User: The target is UPF0235 protein RF_1332: MNKFYNYNSSSHQVLLNLKVKPNSKQNLISDFVIINNIPYLKLSIKATPEQGKANEEIINYLAKEWKLSRKDIEIIKGHTNSLKTILIKNIDEDYLNLIINSYIK

The starting minibinder is: GKAEYEANAAAVRKLKIAVYERIREVIKIKQSGELPKDRLNALMKQIGAIRKALKKKEGEVKQADLEKQVKTALIILKRAEDDVKSLLAQ

Predicted starting complex, target first:
Amino acid sequence: MNKFYNYNSSSHQVLLNLKVKPNSKQNLISDFVIINNIPYLKLSIKATPEQGKANEEIINYLAKEWKLSRKDIEIIKGHTNSLKTILIKNIDEDYLNLIINSYIK
Amino acid sequence: GKAEYEANAAAVRKLKIAVYERIREVIKIKQSGELPKDRLNALMKQIGAIRKALKKKEGEVKQADLEKQVKTALIILKRAEDDVKSLLAQ
């Protein structure tokens, strides 16, 4: 069990926690931060937070960066909060593990 | 049969992991903030070799699920290649 994400091997899905900073200079995934014993992947997003613009840009950016389909990424918690949870569907656990480990310092 | 399927599945899994490792390397390069031309050129070469191996395996697998995995790996590899080309163009 990887402590940085919650992977379901029977459905090939993962829950991943994000800490998002909108209105940033660039789109950037950096590293994890621990908040109340929960790891959050830090993400800077250029879009403003209003009217779901940041949320749409998060999905677009992660899909591009991790070579995933946009339809397979959904924000399921924290739509209006800097602390968000995403669901990623149809992802191979070996792939996810390799990607996430690149952000662990 | 079952033995042939398992051998093909193992081979496809190895190629998928090779693709994933190239993506991880691209992520690492982007995180570094550097444009290491030698590493980027090596990645292009490795991607070419992996694509050739995937294309060969695509012609060998007969099972629909393995064929889909090979096709998906080829798509992912192409996207990684495009990233490397973009970095080389900077």

Model: All structures here are computed, and each outcome is a prediction about their interface, not a measurement.

User: The first trial is Y20N/I27M. What do these binder residues touch, and how does the variant fare?

Model: Both sit in helix 1. Tyr20 hydrogen-bonds to the target's Asp92 and lies against Asp92, Asp94, Tyr95 and Leu98, while Ile27 rests on the target's Ile99 and Tyr103. The variant underperforms the start in silico, with no reliable placement on the target. Asparagine is probably too small to cover the ring's footprint, though either replacement could be responsible.

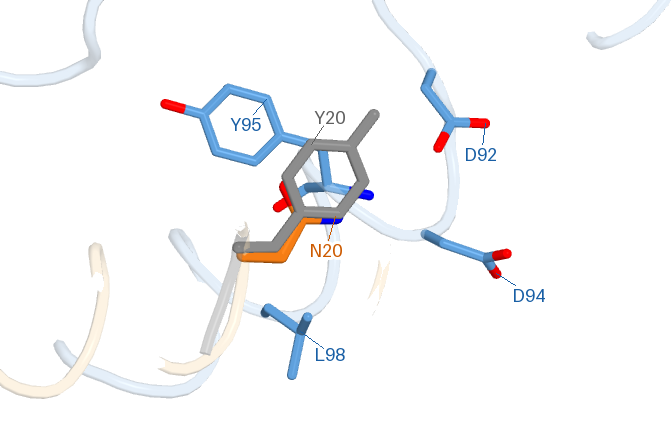
Y20N overlaid on the earlier pose, with the old side chain gray, the new one orange, and target residues Asp92, Asp94, Tyr95 and Leu98 blue. In every panel, a dashed line is a polar contact in that particular model; the text goes by what most predictions agree on, which may be fewer bonds.

User: What about I23W?

Model: Ile23, in helix 1, leans on the target's Tyr95. Tryptophan here underperforms in silico, and its contacts are uncertain. Its double ring may need more room than this spot offers.

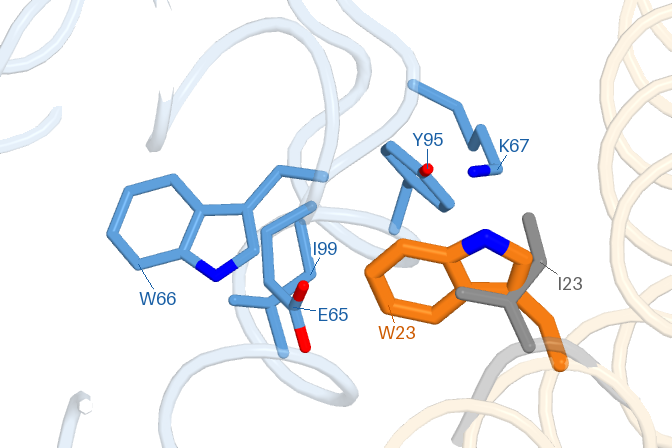
I23W with target residues Glu65, Trp66, Lys67, Tyr95 and Ile99.

User: How does I17V compare?

Model: Ile17, also in helix 1, only grazes the target's Asp94 and Leu98. In silico, the replacement underperforms, leaving no dependable model of the complex. Such faint contacts do not explain why losing one carbon matters.

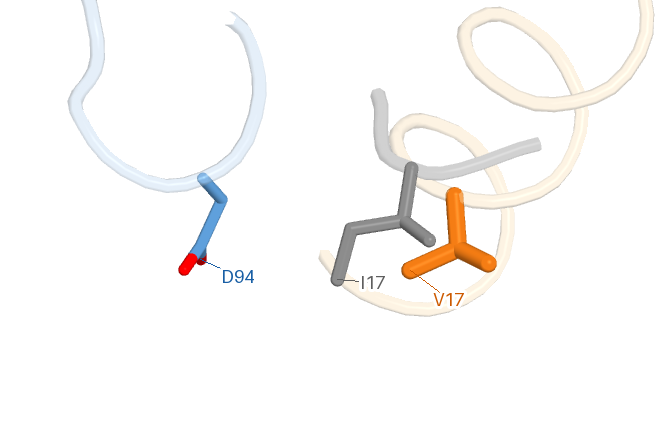
I17V beside the target's Asp94.

User: What happens with K16Y/R79L?

Model: Lys16 in helix 1 brushes the target's Asp92. Arg79 in helix 3 lies along the target's Lys67 and hydrogen-bonds to its backbone. The pair underperforms in silico and cannot be placed with confidence. Removing a positive charge near Asp92 or the hydrogen bond donor at binder position 79 could matter, but the effects cannot be separated.

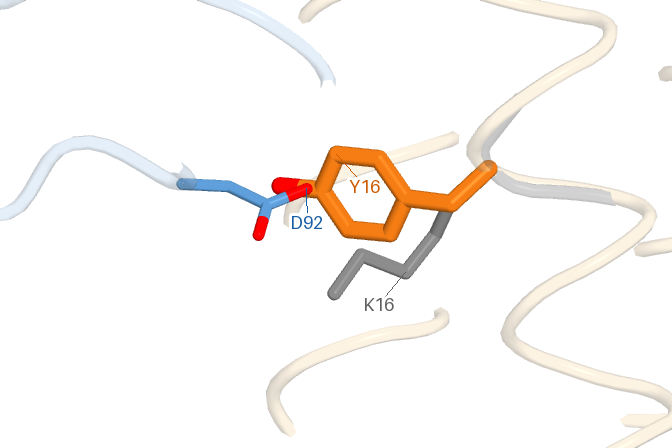
K16Y overlaid on the earlier pose, near the target's Asp92.

User: And R79D/A80N?

Model: Arg79 has that backbone hydrogen bond, and its neighbor Ala80 lightly touches the target's Lys67. This variant underperforms the start in silico. Its binding geometry is unresolved, but aspartate and asparagine both favor helices less than the residues they replace, so helix 3 may be less stable.

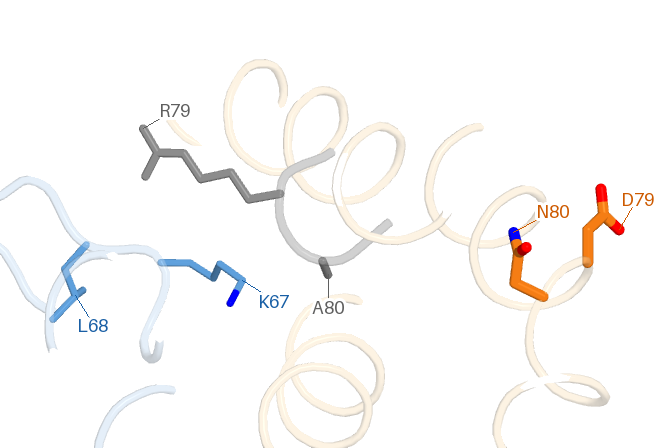
R79D/A80N overlaid on the earlier pose, with target residues Lys67 and Leu68.

User: What does R13E/E21A do?

Model: In helix 1, Arg13 forms a salt bridge with the target's Asp94, and Glu21 just reaches the target's Leu98. Together the replacements underperform in silico, yielding no trustworthy pose. Glutamate at position 13 would turn an attraction to Asp94 into a repulsion, a plausible cause, although E21A may contribute.

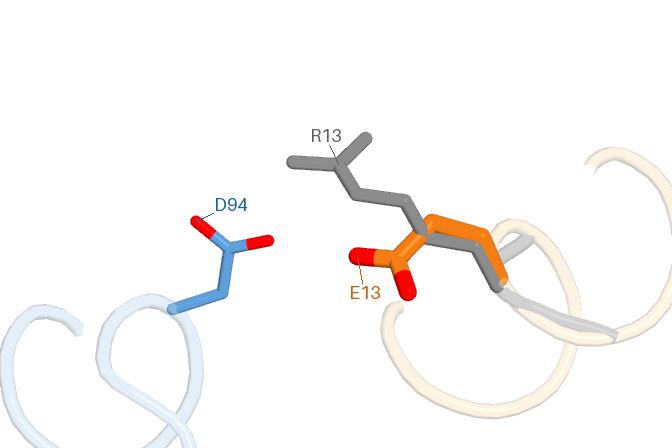
R13E overlaid on the earlier pose, beside the target's Asp94.

User: How about I17E?

Model: This again replaces the isoleucine that skims the target's Asp94 and Leu98. Glutamate underperforms in silico, so the start remains the working design, the one on which each trial builds. No clear pose emerges. Repulsion from Asp94 is possible, but neutral valine also fell short, so side-chain shape or reach may matter too.

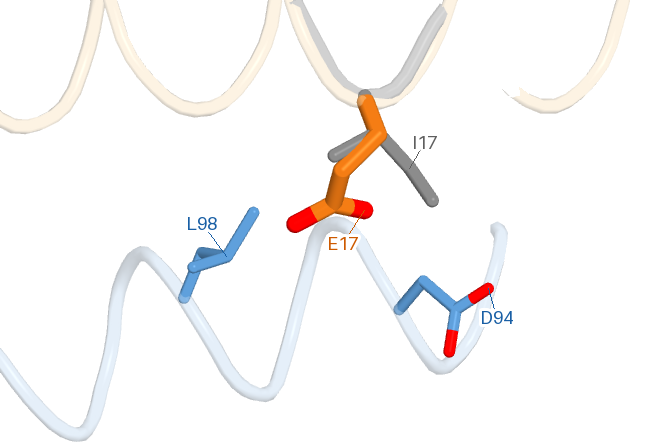
I17E overlaid on the earlier pose, with target residues Asp94 and Leu98.

User: What comes of I76M?

Model: Ile76, in helix 3, makes only glancing contact with the target's Lys67. Methionine outperforms it in silico by a wide margin, and I76M enters the working design. Met76 settles against the target's Lys67 and Tyr95, probably because its longer, flexible chain can reach both the lysine's hydrocarbon stem and the aromatic ring. Elsewhere, Arg79 gains hydrogen bonds to the target backbone at Ala63 and Leu68, while Tyr20 and Gln31 lose their packing against the target's Leu98 and Tyr103, respectively.

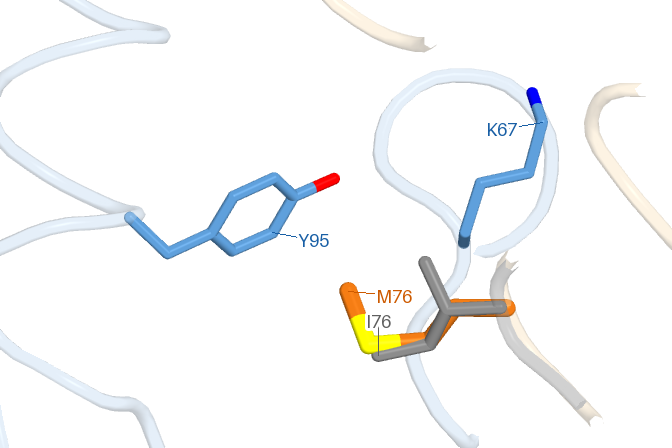
I76M with target residues Lys67 and Tyr95.

User: How does R24M/K30R fare on that background?

Model: In helix 1, Arg24 rests on the target's Leu98. Lys30 forms a salt bridge with the target's Glu65, close to the like charge of its Lys67. The variant falls far below the working design in silico. Met24 contacts the target's Leu98 and Ile99, and Arg30 keeps both charge interactions. However, Ile27 comes away from the target's Ile99 and Tyr103, and binder Lys28 from the target's Ser102. That loosening may explain the drop, though it cannot be assigned to either replacement.

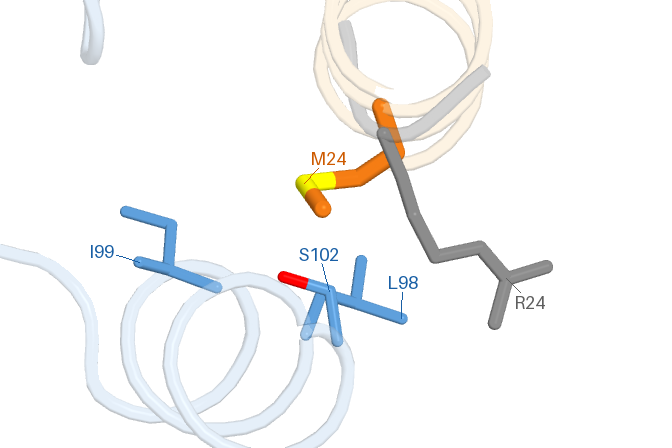
R24M with target residues Leu98, Ile99 and Ser102.

User: And K30H alone?

Model: This replaces the lysine paired with the target's Glu65. The result underperforms in silico. His30 touches Glu65 and hydrogen-bonds to it, but a mostly neutral histidine probably cannot make up for the salt bridge. The binder's Asp83 also ends up near Glu65, like charge against like. Gln31 regains the target's Tyr103, but other contacts go, including that of Met76 with the target's Lys67.

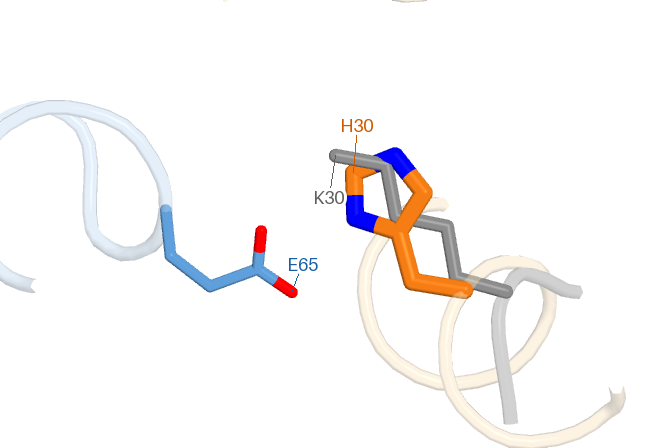
K30H beside the target's Glu65.

User: What is the prediction for Q31Y?

Model: Gln31, in helix 1, hydrogen-bonds to the backbone of the target's Ser102. Tyrosine underperforms heavily in silico. It lies against the target's Ser30, Tyr103 and Lys105, but the hydrogen bond is gone, suggesting that a well-placed polar contact is worth more here than added surface.

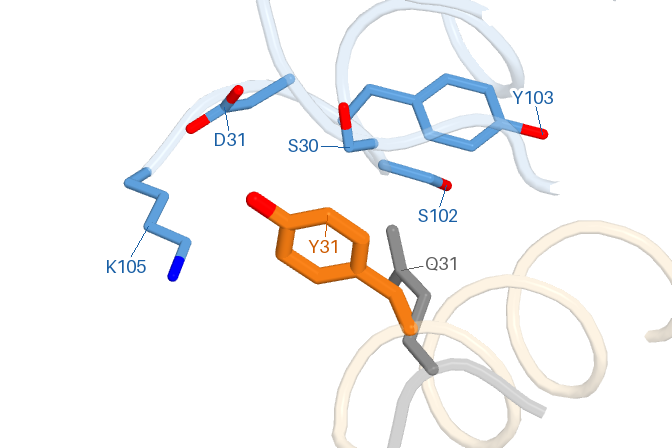
Q31Y with target residues Ser30, Asp31, Ser102, Tyr103 and Lys105.

User: What about K28L/R79G?

Model: Lys28 in helix 1 sits against the target's Ser102. Arg79 lies along the target's Lys67 and hydrogen-bonds to the backbone of Ala63, Lys67 and Leu68. This pair outperforms the working design in silico, and both replacements are carried forward. Leu28 keeps the Ser102 contact, while Gly79 hardly reaches Lys67. The contacts do not explain the gain. Leucine may tolerate partial burial better than lysine, but neither replacement is tested alone.

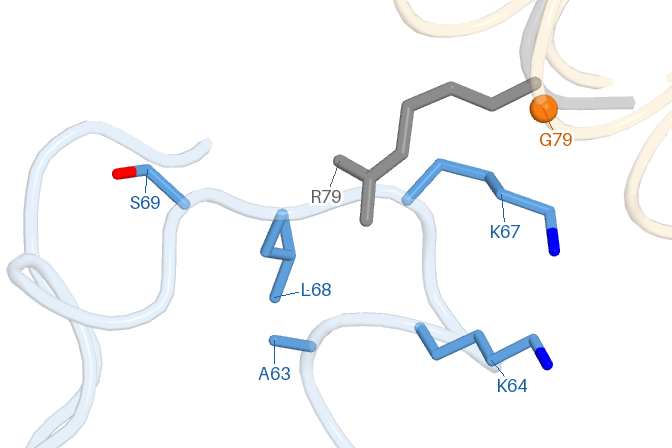
R79G with target residues Ala63, Lys64, Lys67, Leu68 and Ser69.

User: How does L28M/M76W do?

Model: Leu28 touches the target's Ser102, and Met76 its Lys67 and Tyr95. In silico the variant underperforms by a large margin, with no credible docked arrangement. A rigid tryptophan may not fit where methionine can bend into place, although L28M could share the blame.

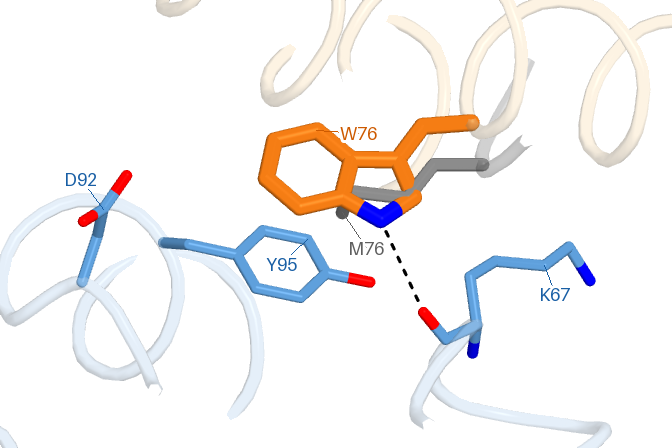
M76W with target residues Lys67, Asp92 and Tyr95.

User: And E67K/A80N?

Model: Both are in helix 3. The binder's Glu67 has no consistent target contact, and Ala80 grazes the target's Lys67. The variant performs about level with the working design in silico and is not kept. The new lysine finds no steady partner and Asn80 still only skims the target, which suggests that both positions are peripheral.

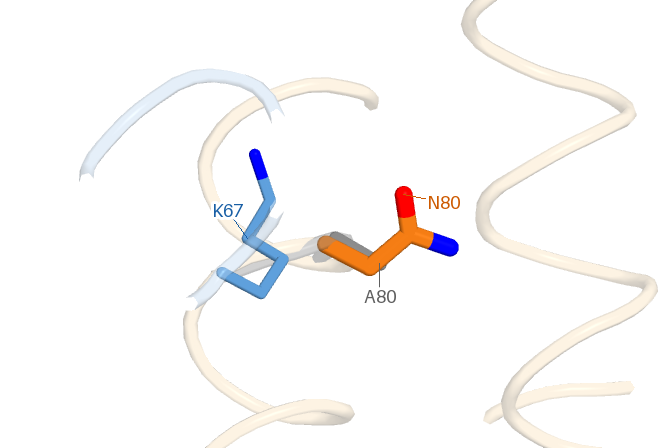
A80N beside the target's Lys67.

User: What happens with Y20R/I23M?

Model: Tyr20 hydrogen-bonds to the target's Asp92 and rests against it and Tyr95. Ile23 now contacts the target's Lys67 and Tyr95. The pair greatly underperforms in silico, and its position on the target is uncertain. Along with the earlier trials at these positions, this suggests that tyrosine and isoleucine fit the surface around Tyr95 well, though Tyr20 has not been replaced alone.

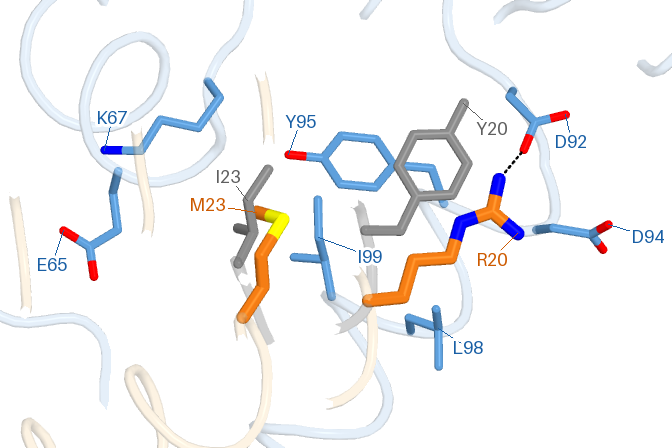
Y20R/I23M with target residues including Lys67, Asp92, Asp94 and Tyr95.

User: How does I17R/R24V compare?

Model: Ile17 lightly touches the target's Asp94, and Arg24 lies on its Leu98. The variant outperforms in silico, so both replacements join the working design. Arg17 now rests on Leu98, and Val24 on the target's Leu98 and Ile99. Tyr20 regains the target's Asp94, while Ile27 loses Ile99. Valine plausibly suits this hydrophobic patch, and arginine may offer useful reach from position 17. Met24 touched the same patch in a much poorer variant, however, so those contacts alone do not account for the gain.

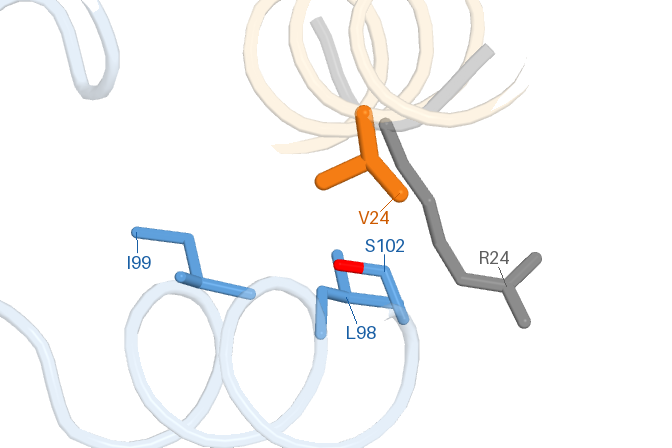
R24V with target residues Leu98, Ile99 and Ser102.

User: What does R17Y/K71R do?

Model: Arg17 lies against the target's Leu98, while Lys71 in helix 3 has no lasting target contact. In silico, this variant strongly underperforms and gives no reliable pose. Position 17 is the likelier cause because it sits at the interface, where a stiff ring may substitute poorly for a flexible, positive chain.

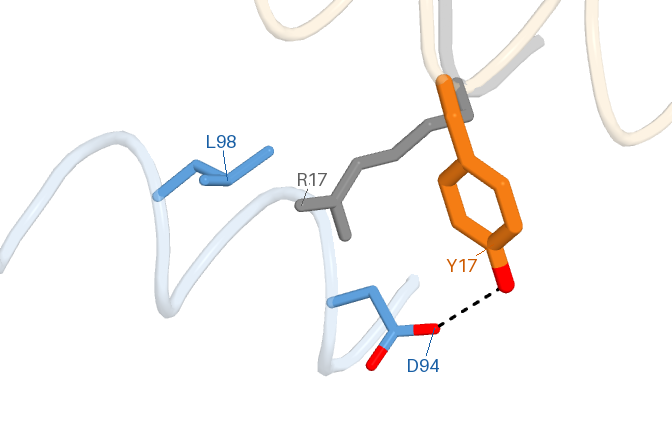
R17Y with target residues Asp94 and Leu98.

User: Which design ranks highest overall?

Model: The one carrying I17R/R24V/K28L/I76M/R79G, which far outperforms the start in silico and has a confidently predicted interface. Its sequence is: GKAEYEANAAAVRKLKRAVYERIVEVILIKQSGELPKDRLNALMKQIGAIRKALKKKEGEVKQADLEKQVKTALIMLKGAEDDVKSLLAQ

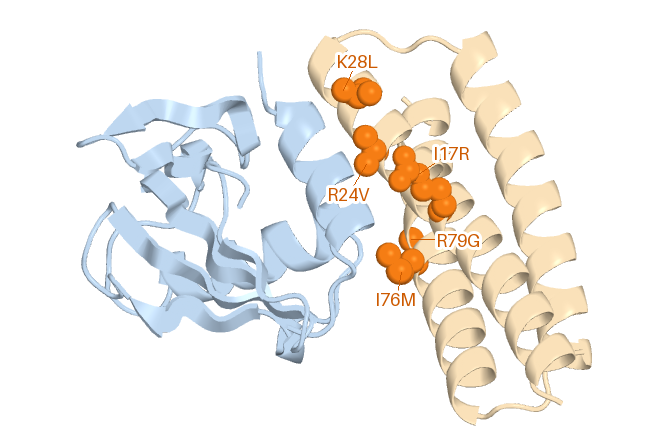
The final complex, with the target pale blue, the binder pale orange and side chains that differ from the start as orange spheres.

User: What does this target want from a binder?

Model: The predictions favor largely hydrophobic packing along the target helix running from Tyr95 to Tyr103. The binder's aromatic Tyr20, branched Ile23 and flexible Met76 gather around the target's Tyr95, with Met76 the one gain traced to a single replacement. Further along, the long Arg17 and compact Val24 cover the target's Leu98, and Val24 also reaches its Ile99. The aliphatic Ile27 and Leu28 meet the target's Tyr103 and Ser102.

Around that core, the predictions favor matched polar partners: salt bridges from binder Lys16, Lys30 and Asp83 to target Asp92, Glu65 and Lys67, respectively, and hydrogen bonds from Tyr20 to the target's Asp92 and from Gln31 to its Ser102 backbone.

They disfavor tryptophan at binder position 23, tyrosine at 31, histidine at 30, and valine or glutamate at 17. Paired replacements argue, less firmly, against tryptophan at 76, tyrosine at 17, a negative charge at 13 and giving up Tyr20.